# Designing a minibinder for a Schistosoma dynein light chain

The target is a dynein light chain from the parasitic flatworm Schistosoma.

Target sequence: MENSKEKMEKMEHYAVEVTLEAMDQCTSHDSIADYIEKIFNTTYSGSWHCKVGKSFGSFDSYDSEYFFHYYIGNLAVFLYKSKQSTSLI

The starting minibinder has 91 residues: SSEAEKIERVIEKIKRTMEKVAKNLAGEDVEDFDEEEKEEHYNAGVGMAQHIVHMAERRNDVELPDDVIEELKEQAGEAAVDNGVRPIIIR

Structure prediction before any mutation:
């Protein structure tokens, strides 16, 4: 079994590849973020969120285990899993 | 020839992807770059092309000839200088 570091590195590499694919399919930062978010919600468990832009404010209270931050050119990408994975009925 | 047609389609797909990605990453003031900045942008374009080629080869189960890959990288490097593309930070 892969250690936790290797698993996270593979997820981050996949996230970068999905981002490049999103840039191929989409032209706006919001649509790129939506594309990445959809793929991660489909591929992995939990509730995933994505933000894309050239500058941001701070990010709060997220699951620290599943938080990715990377740049492609001057474009910053934040991809993270929500801490509030709850059953709301 | 069927394999040659497949390789040609993959090359064209790579070129379209590189063009779309570069448009999403395009910077400003490309004509004002000094030589060090131009080299940084060129290397960023080469790195971007390397990732796009790897993605396309894996997805289509092909290996492109080395001379084709190098030509694509050169094209991406030159385009990145023209469009001000910055480095990709990848692990």
């Amino acid at each position: 079994m892969e250690n936790s570091k290797e698993k996270m590195e593979k997820m981050e590499h996949y996230a970068v590849e999905v981002t490049l694919e999103a840039m191929d399919q989409c032209t706006s930062h919001d649509s790129i973020a939506d594309y990445i978010e959809k793929i991660f919600n489909t591929t992995y468990s939990g509730s995933w969120h994505c933000k894309v832009g050239k500058s941001f404010g701070s990010f709060d209270s997220y699951d620290s285990e599943y938080f990715f931050h990377y740049y492609i050119g001057n474009l910053a990408v934040f991809l993270y899993k929500s801490k509030q994975s709850t059953s709301l009925i | 020839s069927s394999e040659a047609e497949k390789i040609e389609r993959v090359i064209e797909k790579i070129k379209r992807t590189m063009e779309k990605v570069a448009k999403n990453l395009a910077g400003e003031d490309v004509e004002d770059f000094d030589e060090e900045e131009k080299e940084e942008h060129y290397n960023a374009g080469v790195g971007m092309a390397q990732h796009i080629v790897h993605m396309a080869e894996r997805r289509n189960d092909v290996e492109l000839p080395d001379d084709v890959i190098e030509e694509l990288k050169e094209q991406a490097g030159e385009a990145a200088v023209d469009n001000g593309v910055r480095p990709i930070i990848i692990r």

The site combines a helical face of the target, roughly E12 to Q25, with a strand from H69 to I72 and the loop that follows it. None of these binders has been made or tested, so all structures and binding effects are predictions. Each mutant is built on the running best and compared with it, and its mutations carry forward only if it takes over that role.

## The binder's helices and tail

The starting design has no reliable pose, so its H51, in helix 2, and R91, at the tail, have no assignable contacts. Is predicted binding better after H51Y and R91M together, or not?

Far better, yes, and this mutant becomes the running best. Y51 hydrogen-bonds to target H13 and lies against H13, V16, E17 and L20. M91 forms a backbone hydrogen bond with target H69 and rests on H69 and Y71. A broad ring on the helix and a flexible nonpolar chain on the strand could both help, but this comparison cannot divide the credit.

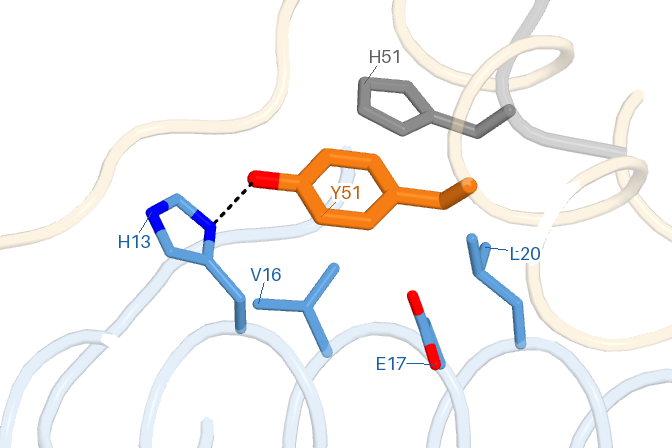
H51Y is shown with target H13, V16, E17 and L20, with the old side chain gray, the new one orange and the target residues blue. These views use one predicted model apiece and draw its polar contacts as dashes; the text goes by what most predictions agree on, which may be fewer bonds.

Binder V21, in helix 1, sits against target L20. Does V21D favour predicted binding or disfavour it?

It strongly disfavours it, and no dependable pose remains. The likely cause is the cost of stripping water from a charged aspartate beside a leucine that offers it no polar partner.

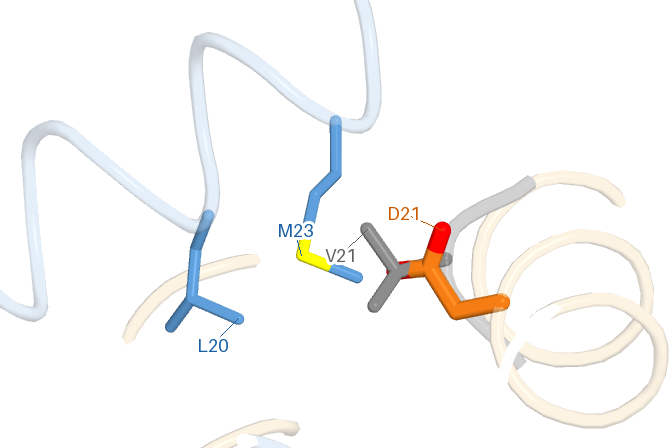
V21D is shown with target L20 and M23.

Binder M55, in helix 2, touches target Y14, E17 and V18. Which direction does computed binding move with M55Y?

Sharply upward, making this the running best. Y55 lies against target Y14, E17 and E21, and binder K13 gains a salt bridge to E21. The rigid ring probably covers the target's tyrosine and the carbon stems of its glutamates better than methionine does.

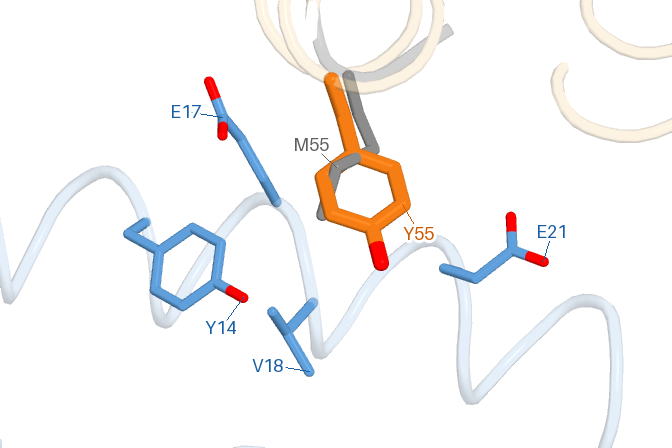
M55Y is shown with target Y14, E17, V18 and E21.

Binder K20, in helix 1, rests on target D24, forms a salt bridge with it and hydrogen-bonds to its backbone. Is modelled binding better after K20R, or not?

Not better; it is about unchanged, so K20 stays. Arginine keeps only the salt bridge, and binder I90 loses contact with target V16. The lysine's finer contacts appear dispensable.

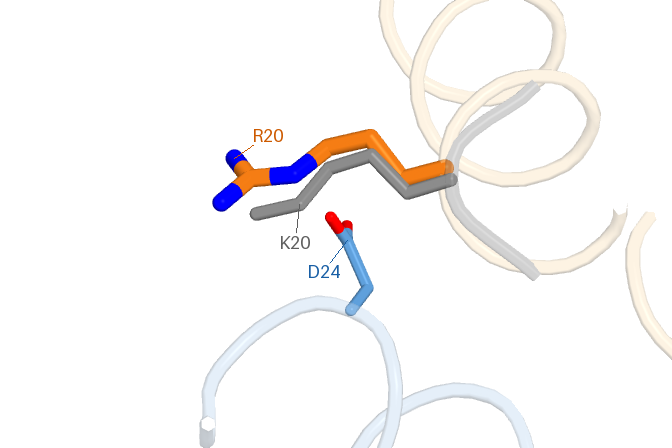
K20R is shown with target D24.

Binder K20 still engages target D24, while the tail's M91 meets target H69 and Y71. Do K20N and M91L together favour predicted binding or disfavour it?

Neither, it seems, and the pair is dropped. N20 touches and hydrogen-bonds to target D24 without a salt bridge, while L91 leaves the strand for target E12. Both positions look tolerant, although opposing effects could be cancelling.

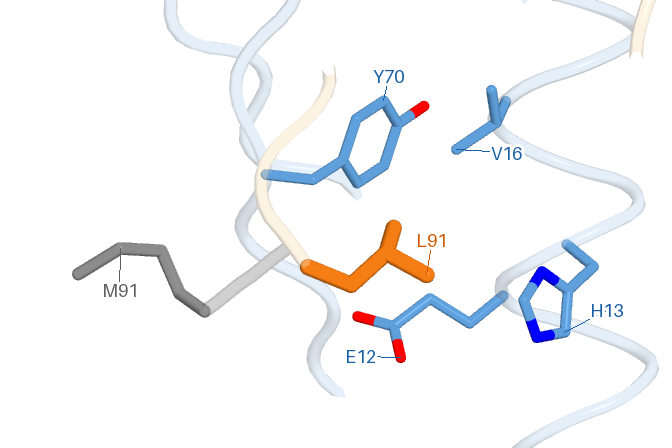
M91L is shown with target E12, H13, V16 and Y70, with the old binder laid onto the new pose.

## Around the target's nonpolar residues

Binder L25, in helix 1, nestles against target M23 and I72. Which direction does predicted binding move with L25A?

Steeply downward, and the binder has no convincing placement. Alanine is probably too short to fill the space where the target's helix and strand meet.

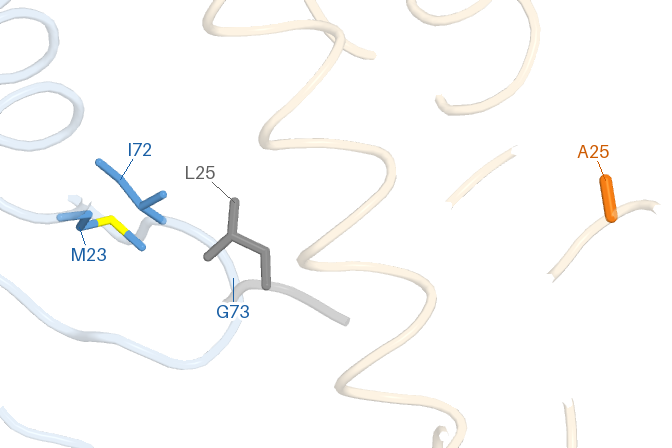
L25A is shown with target M23, I72 and G73, with the mutant laid onto the earlier design's pose.

With binder L25 still against target M23 and I72, is computed binding better after L25Y, or not?

It is far worse, again without a trustworthy pose. Tyrosine may be too bulky or too polar here. Taken with alanine, it suggests a space suited to a medium-sized hydrophobic side chain.

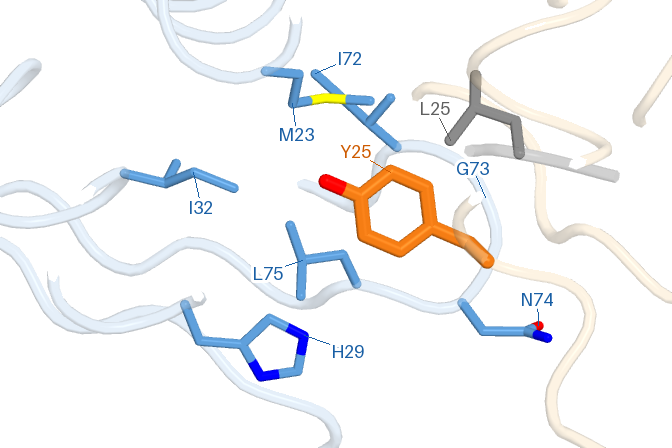
L25Y is shown with target residues including M23, I32, I72 and L75.

I90, in the binder's strand, touches target E12 and V16. Does I90L favour modelled binding or disfavour it?

Neither, apparently, so I90 stays. Leucine keeps target E12 and trades V16 for Y70, plausibly exchanging one nonpolar contact for another of similar worth.

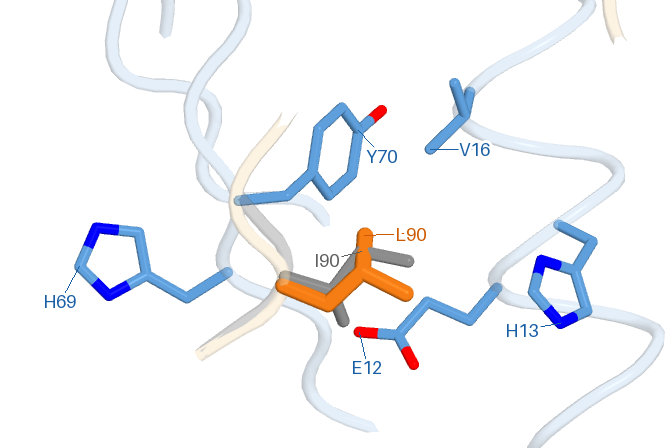
I90L is shown with target E12, H13, V16, H69 and Y70.

Binder M48, in helix 2, leans on target L20. Which direction does predicted binding move with M48I?

Nowhere; it stays about flat, and M48 remains. Isoleucine also reaches target L20, which may be enough here. Binder H54, Y55 and I90 lose their packing against target E17, Y14 and V16, respectively, at no evident net cost.

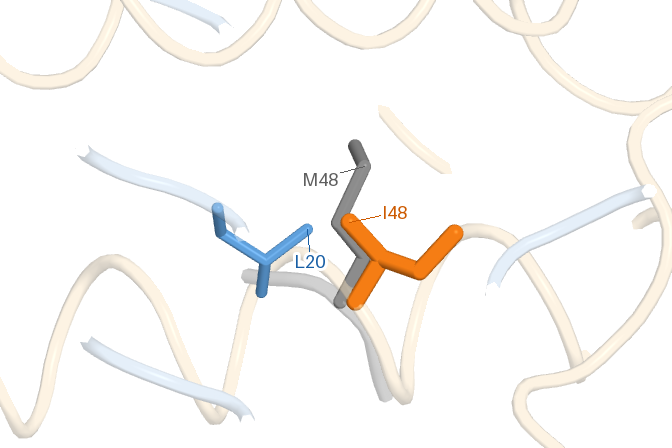
M48I is shown with target L20.

## Helix 2 against the target's helix

Binder Y55 lies against target Y14, E17 and E21. Is computed binding better after Y55F, or not?

No, it is worse. Phenylalanine touches the same residues, so the contacts do not explain the drop. Tyrosine's hydroxyl may simply suit these polar surroundings better than a bare ring.

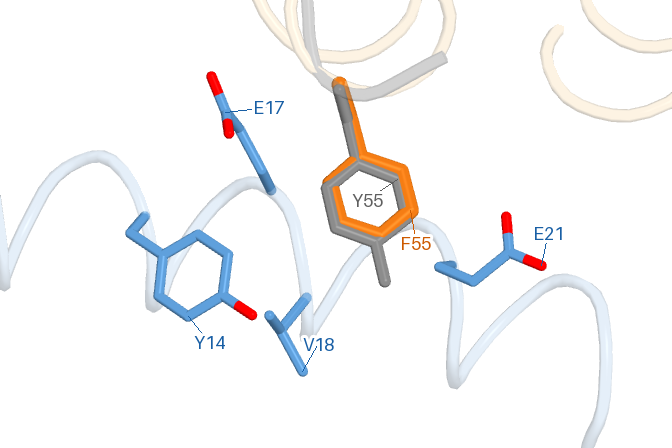
Y55F is shown with target Y14, E17, V18 and E21.

Binder Y51 hydrogen-bonds to target H13 and covers H13, V16, E17 and L20. Does Y51I favour predicted binding or disfavour it?

It disfavours it heavily, leaving no reliable pose. Isoleucine has neither the ring's reach nor its hydroxyl, and its branching is less suited to a helix. Any of these could matter, but hydrophobicity alone seems insufficient.

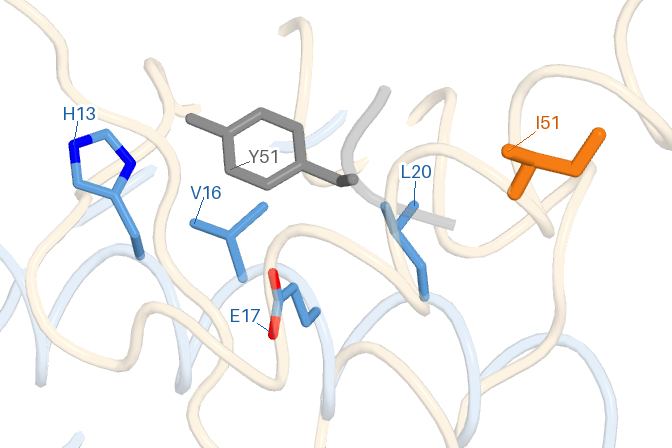
Y51I is shown with target H13, V16, E17 and L20, with the mutant laid onto the earlier design's pose.

## The loop before the binder's strand

Binder R86, in this loop, hydrogen-bonds to target N74. Which direction does modelled binding move with R86G?

Upward, and this mutant becomes the running best. G86 only grazes target G73, but binder P87 gains a backbone hydrogen bond with that residue. Binder M48 now reaches target I72, while binder I90 loses target V16. Glycine's backbone freedom may let the loop settle closer, outweighing the lost side-chain bond.

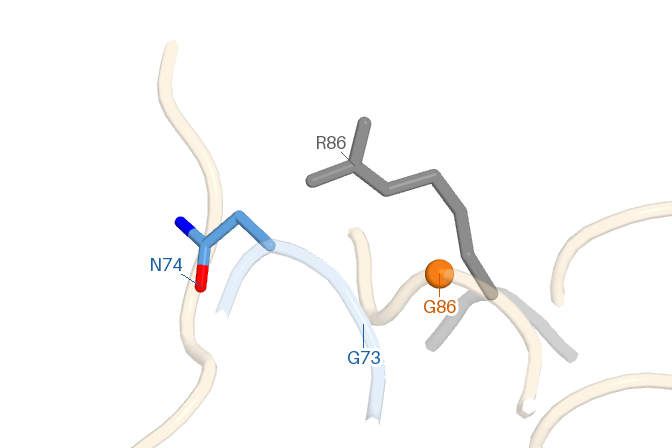
R86G is shown with target G73 and N74.

Binder G86 makes only glancing contact with target G73. Is predicted binding better after G86T, or not?

No, it is worse, so G86 stays. Threonine just brushes target G73 and N74, and binder M48 loses target I72. This fits the idea that flexibility is worth more here than a side chain.

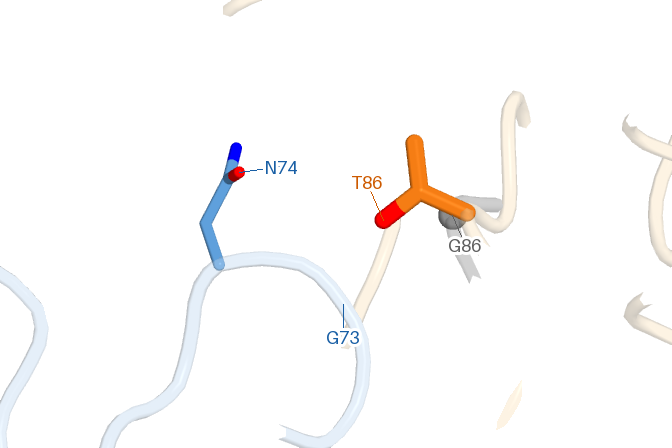
G86T is shown with target G73 and N74.

## The target's acidic residues and strand edge

Binder Y55 covers target Y14, E17 and E21, while binder M91 touches target H69 and Y71 and bonds to the H69 backbone. Do Y55M and R91's restoration, M91R, together favour computed binding or disfavour it?

They strongly disfavour it. R91 keeps the tail's contacts, but M55 lacks the contact with target Y14, and binder K13 loses its salt bridges to target E21 and D24. New bridges from binder R58 and R59 to target E17 and E21, and binder M48's contact with target L20, do not compensate. Position 55 is the likelier cause, given the earlier effect of M55Y alone, though M91R may contribute.

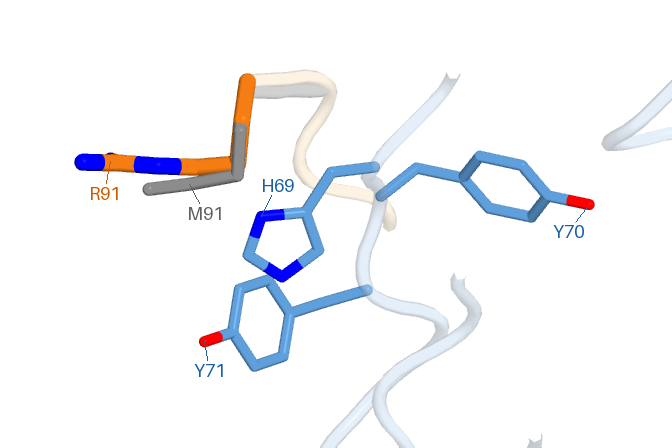
M91R is shown with target H69, Y70 and Y71.

Binder R16, in helix 1, forms a salt bridge with target D24. Which direction does predicted binding move with R16N?

It holds about level, and R16 stays. Asparagine makes no lasting contact with the target. The bridge is probably redundant because binder K13, T17 and K20 also engage target D24.

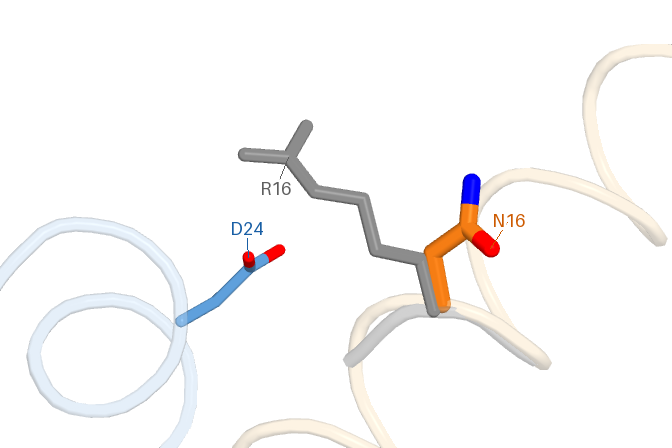
R16N is shown with target D24.

I89, in the binder's strand, pairs with target Y71 through a backbone hydrogen bond. Is modelled binding better after I89T, or not?

Not better; it is much the same, so I89 stays. Threonine keeps the bond, presumably because the main chain supplies it and both of these branched residues suit a strand.

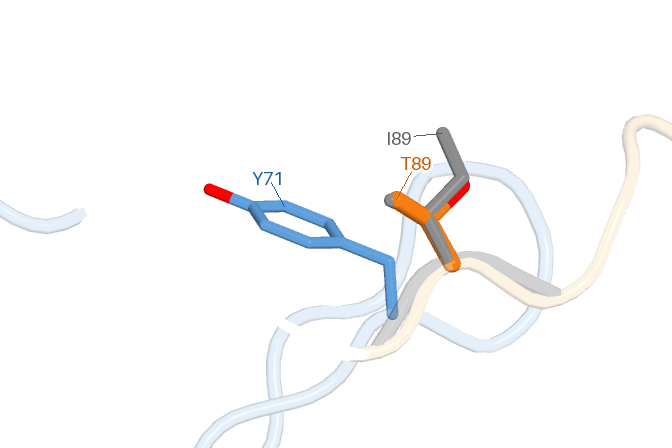
I89T is shown with target Y71.

Binder Y55, in helix 2, rests on target Y14 and the acidic E17 and E21. Does Y55K favour predicted binding or disfavour it?

It disfavours it greatly. K55 touches target E17 and E21 but misses Y14. Both K55 and binder R59 form salt bridges to target E21, while binder K13 loses its bridges to target E21 and D24. The added charge seems to reshuffle ion pairs without replacing the ring's packing.

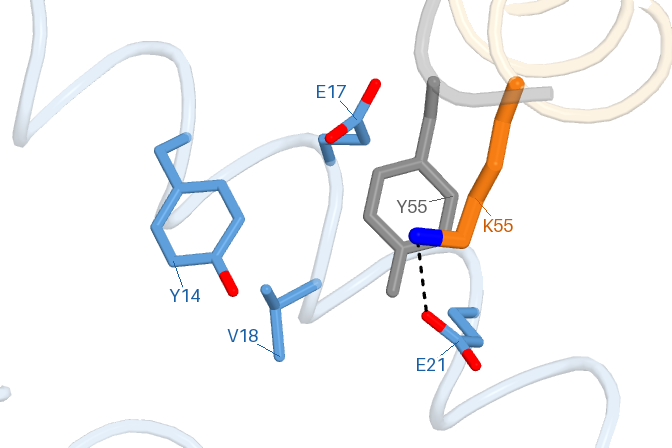
Y55K is shown with target Y14, E17, V18 and E21.

## The whole interface

The overall best design carries H51Y, M55Y, R86G and R91M. It is predicted to bind far better than the start, with a confidently modelled interface.

Final sequence: SSEAEKIERVIEKIKRTMEKVAKNLAGEDVEDFDEEEKEEHYNAGVGMAQYIVHYAERRNDVELPDDVIEELKEQAGEAAVDNGVGPIIIM

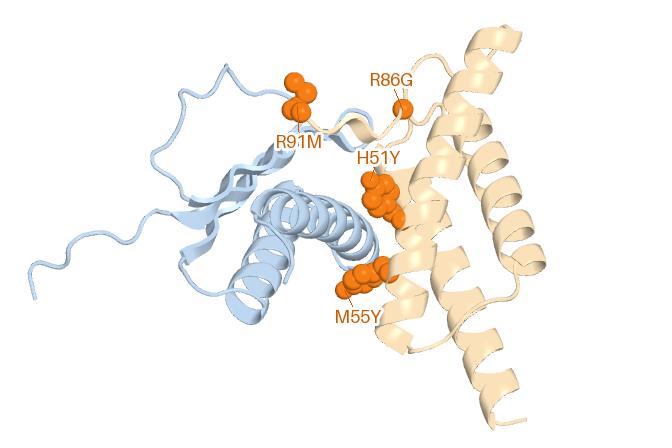
The final complex is shown with the target pale blue, the binder pale orange and the side chains that differ from the start as orange spheres.

The predictions favour tyrosines at binder positions 51 and 55, spread along the target's helix from H13 to E21. They also favour nonpolar side chains of fitting size: valine at 21 against target L20 and M23, and leucine at 25 against target M23 and I72. Glycine is preferred at 86, just before binder positions 87, 89 and 91 pair through their backbones with target G73, Y71 and H69.

Binder positions 16, 20, 48, 89 and 90 tolerate the substitutions tried, as does 91 with leucine in a paired mutation. The predictions argue against aspartate at 21, alanine or tyrosine at 25, arginine or threonine at 86, and giving up the tyrosine at 51 or 55, even where a new salt bridge comes in exchange.